User: The target is an NlpC/P60 domain-containing protein from Alphaproteobacteria: MDWSAFVGLPWRDRGRTADGYDCWGLFRAAFTAGTGIELPSHDEGYSSAADRDATAAIVSGGRGDWIEVEREQPFDGAVMLIGRRYHIGLVVRRGLLLHMPFHGLSVIEPASRLPRATYCRHRRLLTSG

The starting binder is a nanobody, numbered sequentially: QVQLVESGGGLVQAGGSLRLSCAASGRTDSIYTTGWFRQAPGKERESVAAISSSGTKTHYADSVKGRFTISRDNSKNTVYLQMNSLKPEDTAVYYCAAVALEEGDGGIYRRYWGQGTQVTVSS

The two are predicted to dock like this:
């Protein structure tokens, strides 16, 4: 998959297009592009916190569609706490995450440069072969 | 390694214009995107505009569309932000940022920041 299409894009609160994404928006777009699995856009009814979108992706992403895993694989979600906000990145490969820093540009960087993450896998990836 | 240096900030009257420059040095051929951000006192940093290294893709914040134009001169490794019809609410420190592909087989796209340049718009 060509990850460069998701790099260098600007952060935008509740952004869901290439004109700007928040952390969930980028995760969702790249995940669907790579897997063909659609994820919910999520209602923006909470105040702007990207951590709400990241939390919703894990907890309510289709009635428990995600399971926690010990060893990350490509297309797993990496959920972490940055300050007091939850943040989500997409695993590109073991140890390497695509994510949208708050008020920044999207990057691919080592997970070791970020707070410790909890990794989750979409249940439909357990049956792909 | 990429280094970014902003210039062109200053004091200007409302309705006036300024042009900011972001000069890149180092491994400039590795730059994928360059953008402008700003932070006003007491406010969070916000995206203003961004341009791809090819110059074919641009992005603008809604608050600056029609007034600001981002452009690049690849022969000088410089990205410009032309700011027209300036308003007091445009007062901020403006930062240049770039995302560049790190050398090696890692697939890492690293972010670099300049030091910032002050823009003050007086009424």
């Amino acid at each position: 998959m060509d990850w460069s299409a998701f790099v260098g894009l600007p952060w935008r609160d509740r952004g869901r297009t290439a004109d700007g994404y928040d952390c969930w928006g980028l995760f969702r777009a790249a995940f669907t592009a790579g897997t063909g699995i659609e994820l919910p856009s999520h209602d923006e009814g909470y105040s702007s916190a990207a951590d709400r979108d990241a939390t919703a992706a894990i907890v309510s992403g289709g009635r428990g569609d995600w399971i926690e895993v010990e060893r990350e694989q490509p297309f797993d979600g990496a959920v972490m706490l940055i300050g007091r906000r939850y943040h989500i990145g997409l695993v590109v490969r073991r140890g390497l995450l695509l994510h949208m820093p708050f008020h920044g540009l999207s990057v691919i960087e080592p997970a070791s440069r970020l707070p410790r993450a909890t990794y989750c896998r979409h249940r439909r990836l357990l049956t792909s072969g | 390694q990429v280094q970014l240096v902003e210039s062109g900030g200053g004091l200007v009257q409302a309705g006036g214009s300024l042009r900011l420059s972001c000069a890149a040095s180092g491994r400039t051929d590795s730059i994928y995107t360059t953008g402008w951000f700003r932070q006003a006192p007491g406010k969070e940093r916000e995206s203003v505009a961004a341009i791809s290294s090819s110059g074919t893709k641009t992005h603008y914040a809604d608050s600056v569309k029609g007034r600001f134009t981002i452009s690049r001169d690849n022969s000088k490794n410089t990205v410009y932000l032309q700011m027209n019809s300036l308003k007091p609410e445009d007062t901020a420190v403006y930062y240049c940022a770039a995302v560049a592909l790190e050398e090696g087989d890692g697939g890492i796209y690293r972010r670099y920041w300049g030091q910032g340049t002050q823009v003050t718009v007086s009424s």

Reply: All structures and binding effects here are computed, not measured.

User: What does Tyr109Phe do in the binder's CDR3?

Reply: It gives a poorer predicted binder. Both rings lie against the target's Val7 and Ile108, and the main-chain hydrogen bond with that Ile108 survives. The contacts don't explain why losing the hydroxyl matters.

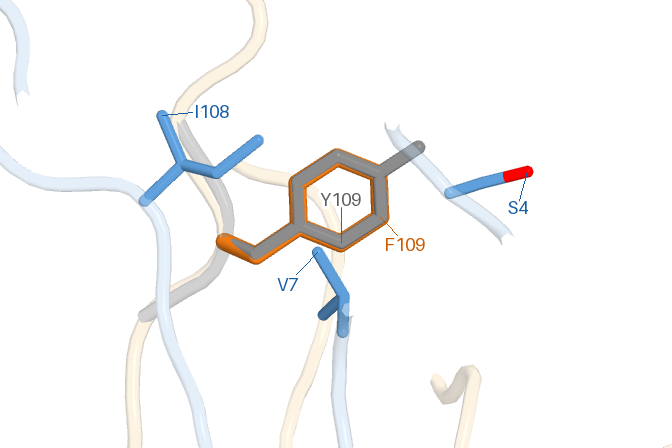
Tyr109Phe beside target Ser4, Val7 and Ile108, with the old side chain gray, the new one orange and target residues blue. Only one of the repeated predictions is pictured each time, with dashes for its possible hydrogen bonds; the text follows the consensus of the predictions, so the two can differ.

User: And Thr33Asn, in CDR1?

Reply: Predicted binding is much weaker. Asparagine keeps threonine's contact with target Gly8 and even adds a hydrogen bond to its backbone, so the contacts leave the loss unexplained.

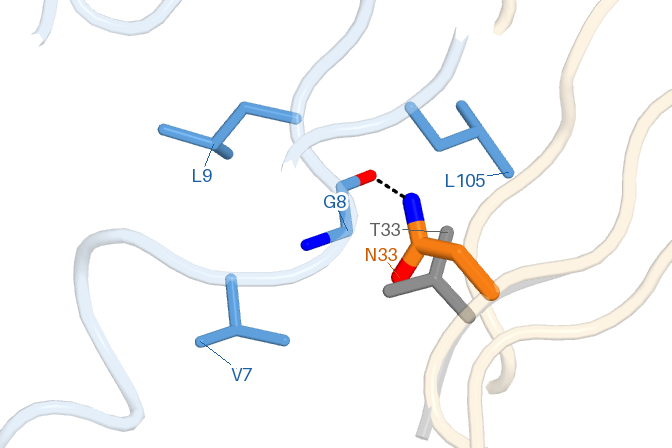
Thr33Asn near target Val7, Gly8 and Leu105.

User: What about Tyr109Leu?

Reply: This is predicted to destabilize the complex severely. Tyrosine rests on target Val7 and Ile108, whereas the leucine variant cannot be placed reliably. A branched side chain may be a poor substitute for a flat ring here.

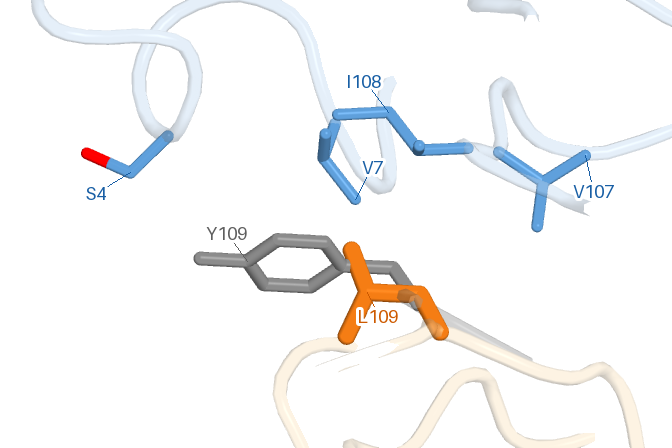
Tyr109Leu with target Ser4, Val7 and Ile108.

User: How does Gly107Thr fare in CDR3?

Reply: Predicted binding is essentially unchanged. Glycine only grazes target Leu96 and Ile108, while threonine settles against both. Binder Asp105 gains a salt bridge to target Arg93, but binder Gly106 loses its hydrogen bond to that arginine, so the changes may cancel. The starting design remains the incumbent.

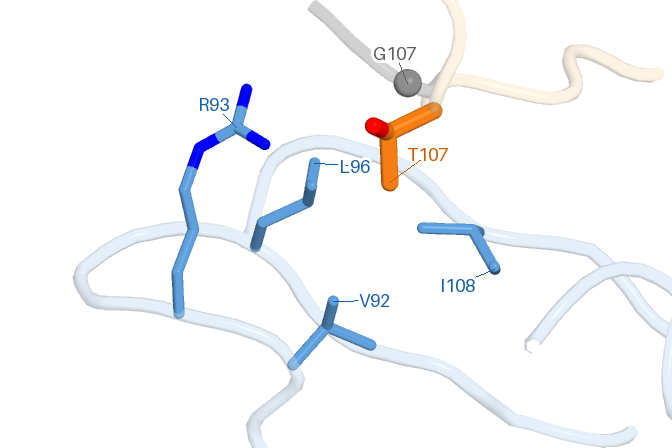
Gly107Thr near target Arg93, Leu96 and Ile108.

User: What happens with Tyr32His in CDR1?

Reply: The variant is a better predicted binder and becomes the incumbent. Histidine keeps tyrosine's hydrogen bond to the backbone of target Ser4 and its contact with Val7, though it lies less closely against Ser4. Binder Val99 now reaches that Val7 too, suggesting that the smaller ring lets the loops fit better around it.

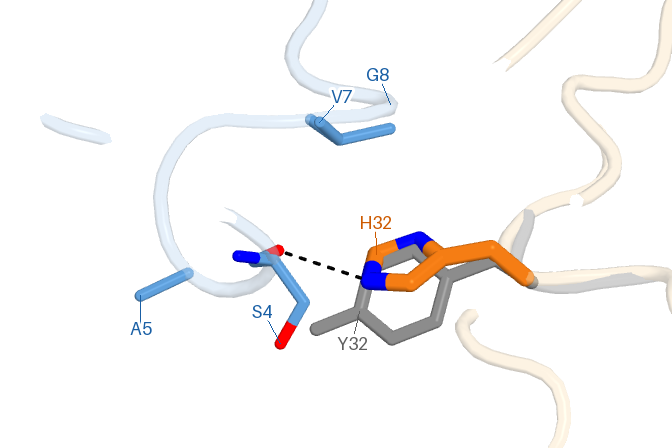
Tyr32His beside target Ser4 and Val7.

User: With His32 in place, what does Thr33Asn do?

Reply: It leaves predicted binding about the same. Asparagine again adds a backbone hydrogen bond to the existing contact with target Gly8, and binder His32 gains contact with target Ser4 and a bond to the Val7 backbone. The same replacement is costly beside Tyr32, so its effect appears to depend on its neighbor. Thr33 stays.

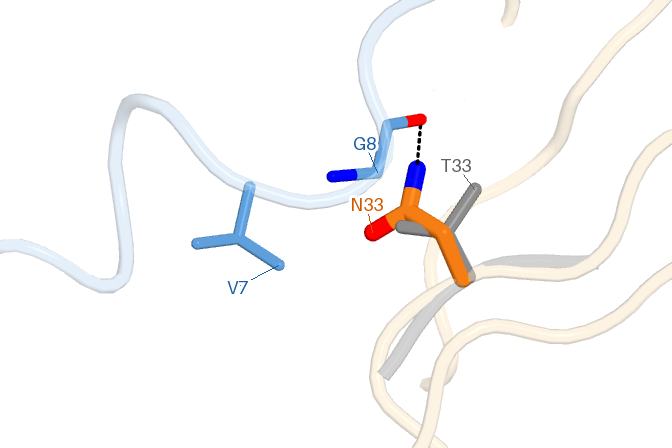
Thr33Asn with target Val7 and Gly8.

User: And Tyr109Trp?

Reply: Predicted binding is weaker. Tryptophan keeps tyrosine's contacts with target Ser4, Val7 and Ile108. CDR1 gains hydrogen bonds, but binder Val99 loses target Val7, binder Arg111 loses target Val107, and binder His59 loses a bond to target Ala18. The larger ring may shift the surrounding fit.

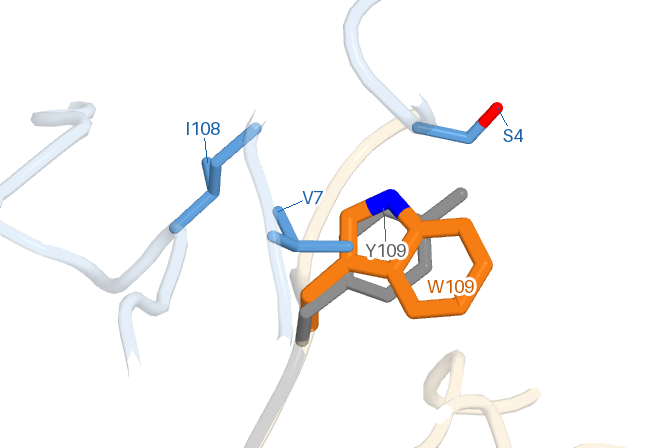
Tyr109Trp beside target Ser4, Val7 and Ile108.

User: What is the effect of Val99Ala in CDR3?

Reply: It makes a far poorer predicted binder. Valine sits among target Val7, Gly8, Leu105 and Val107, and with alanine no dependable binding arrangement emerges. Trimming the side chain probably leaves this nonpolar patch underfilled.

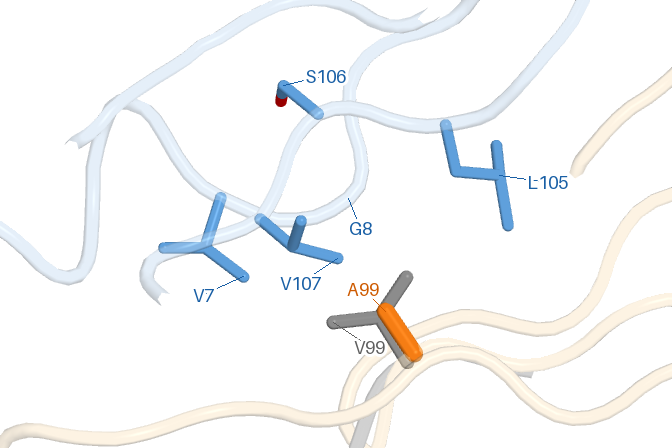
Val99Ala among target Val7, Gly8, Leu105 and Val107.

User: How about Arg110Leu, in the same loop?

Reply: This replacement is predicted to stabilize the complex, and it is carried forward. The binder's arginine sits close to target Arg113, positive charge against positive charge. Leucine lies against that residue and target Glu109, whose side chains have nonpolar stems. Relief of repulsion and added contact plausibly both help, although binder Arg111 loses touch with target Val107.

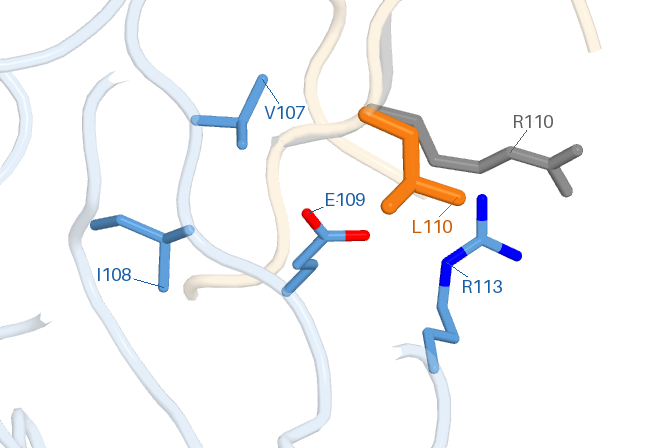
Arg110Leu beside target Glu109 and Arg113.

User: What does Gly106Pro do in CDR3?

Reply: The complex is predicted to be less stable. Glycine's backbone hydrogen-bonds to target Arg93, while proline makes no lasting contact. Its rigid ring may prevent the loop shape that bond needs. Binder Lys65 also comes near the like-charged target Arg12.

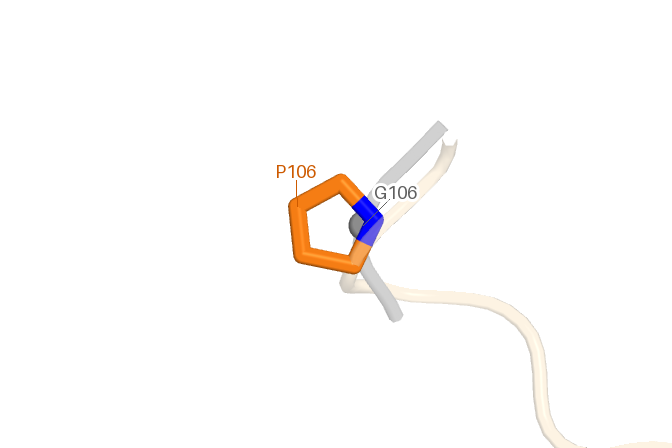
Gly106Pro, with no target residue close enough to be drawn.

User: And Tyr109Leu on the His32/Leu110 incumbent?

Reply: Predicted binding is much weaker here too. Tyrosine's hold on target Val7 and Ile108 gives way to an uncertain placement of the binder, so the intervening replacements do not seem to relieve the dependence on this ring.

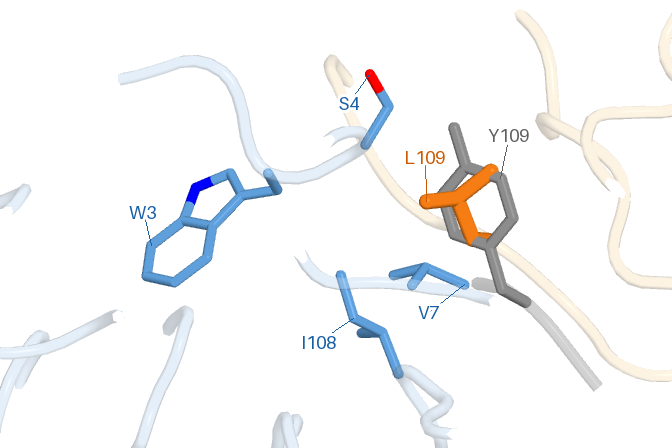
Tyr109Leu with target Ser4, Val7 and Ile108.

User: What about Val99His?

Reply: It is predicted to destabilize the complex greatly. Histidine retains valine's contacts with target Val7, Leu105 and Val107 but loses Gly8. Binder Ser47 gains a main-chain bond to target His103 as binder Arg45 loses its own, and binder Ile108 and Leu110 part from target Pro110 and Arg113, respectively. A larger, polar ring in this nonpolar patch seems to displace the interface.

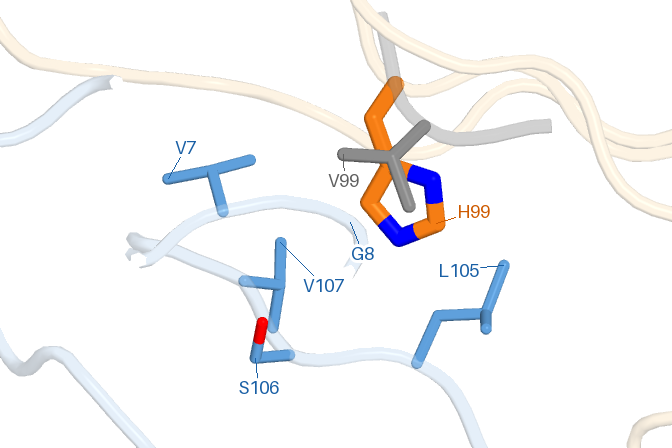
Val99His among target Val7, Gly8, Leu105 and Val107.

User: How does Arg111Leu fare in CDR3?

Reply: Predicted binding is stronger, making this the incumbent. Arginine touches target Pro101, whereas leucine turns to target Leu105, and binder Arg45 gains a hydrogen bond to the backbone of target His103. A shorter, uncharged side chain probably suits these largely nonpolar surroundings.

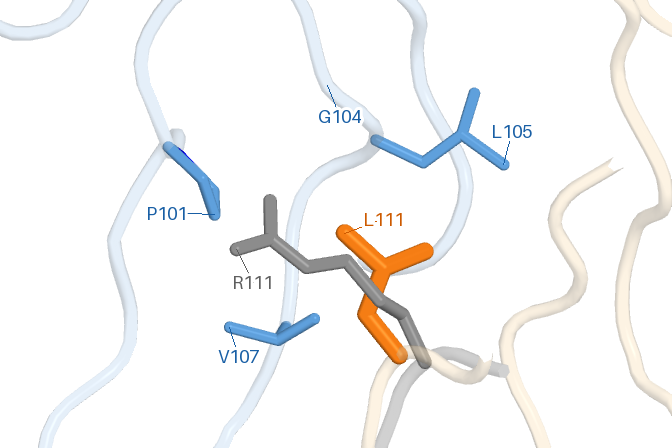
Arg111Leu near target Pro101 and Leu105.

User: And Leu111Gln at that position?

Reply: There is no appreciable change in predicted binding, so Leu111 stays. In place of leucine's nonpolar contact with target Leu105, glutamine hydrogen-bonds to that residue's backbone and touches Pro101 and Val107, while binder Val99 loses Val107. Since a polar residue does about as well, leucine's advantage over arginine may come mainly from shedding charge or length.

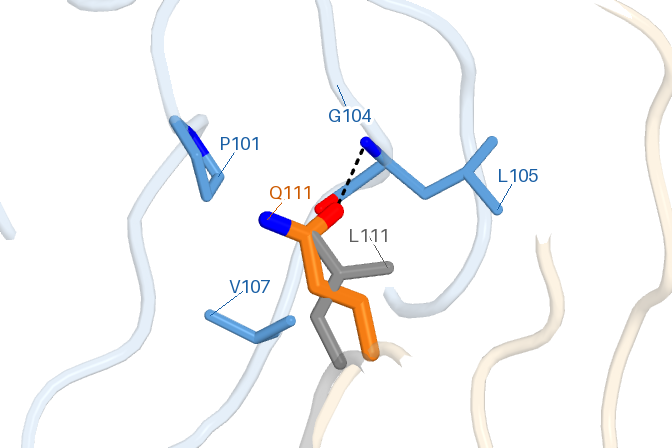
Leu111Gln with target Pro101, Leu105 and Val107.

User: What happens with Val99Phe?

Reply: The result is a much poorer predicted binder, with no trustworthy placement on the target. Phenylalanine is nonpolar like valine, but is probably too bulky for the space between target Val7, Gly8, Leu105 and Val107. Together with alanine and histidine, this points to a narrow size preference.

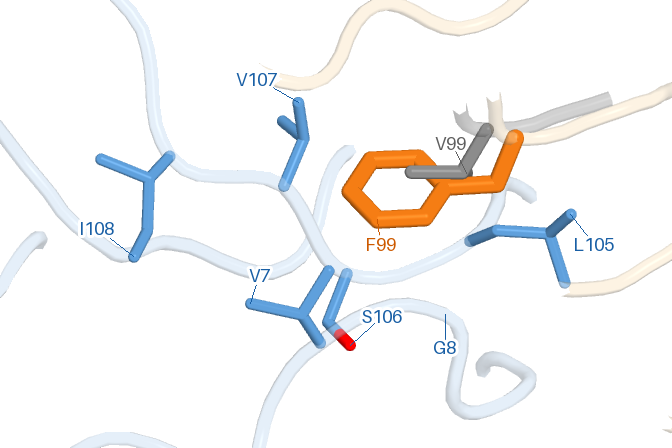
Val99Phe among target Val7, Gly8, Leu105 and Val107.

User: What about Ile108Val in the binder's CDR3?

Reply: Predicted binding holds roughly level. Isoleucine rests on target Leu96 and Pro110, while the shorter valine only brushes them and their neighbors. Close contact here seems to contribute little, and the incumbent keeps isoleucine.

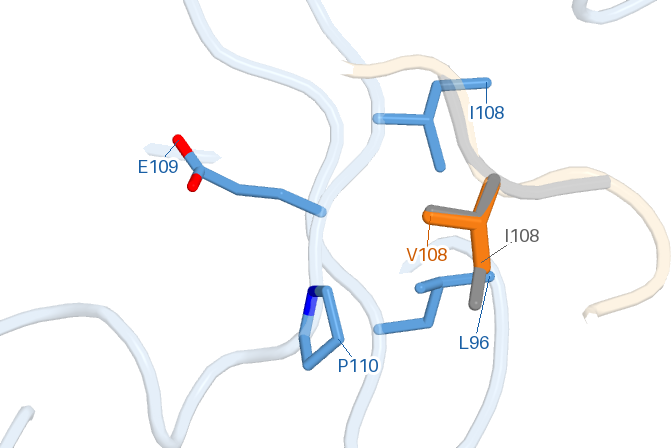
Binder Ile108Val near target Leu96 and Pro110.

User: And His59Tyr, in CDR2?

Reply: It is predicted to neither stabilize nor destabilize the complex appreciably. Both rings lie against target Pro10 and Asp19. Binder Glu44 gains a salt bridge to target Arg85 and binder Val99 loses target Val7, with no evident net effect. His59 stays.

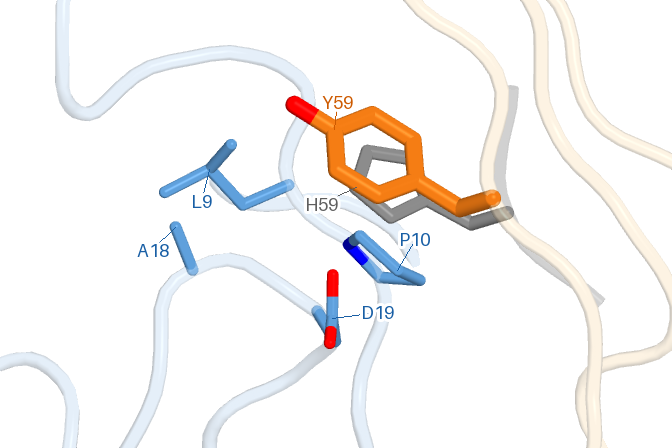
His59Tyr beside target Pro10 and Asp19.

User: Which design is best overall?

Reply: The incumbent, Tyr32His/Arg110Leu/Arg111Leu, is a far better predicted binder than the starting design, and its interface is modelled with confidence.

Its sequence is: QVQLVESGGGLVQAGGSLRLSCAASGRTDSIHTTGWFRQAPGKERESVAAISSSGTKTHYADSVKGRFTISRDNSKNTVYLQMNSLKPEDTAVYYCAAVALEEGDGGIYLLYWGQGTQVTVSS

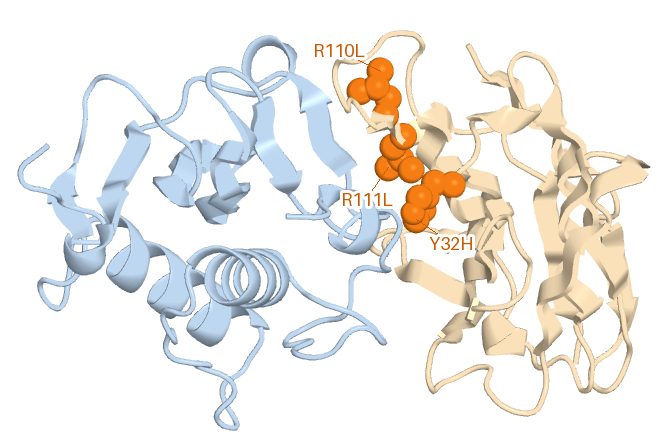
The whole final complex, with the target pale blue, the binder pale orange and side chains that differ from the start as orange spheres.

User: What does this target want from a binder?

Reply: The predictions favor a snug fit to the nonpolar surface around target Val7, Gly8, Leu105, Val107 and Ile108. Binder positions 99 and 109 appear to carry that interface. Position 99 wants a compact, branched side chain, with valine well ahead of alanine, histidine and phenylalanine. Position 109 wants tyrosine, with its main chain bonded to target Ile108. Other aromatics fall short there, and leucine falls much further.

Around this core, the predictions favor histidine over tyrosine at binder position 32, glycine over proline at 106, and uncharged residues at 110 and 111: leucine facing target Arg113, and leucine or glutamine beside target Leu105. Binder positions 59, 107 and 108 tolerate the replacements tried, while 33 accepts asparagine beside His32 but not beside Tyr32. The framework also meets the target, with Phe37, Glu44 and Arg45 along the loop from target Phe102 to Leu105 and Asp62 paired with target Arg12, though these positions are untested.

The predictions argue against resizing position 99, stiffening 106, keeping arginine at 110 or 111, or assuming that an extra hydrogen bond improves a design.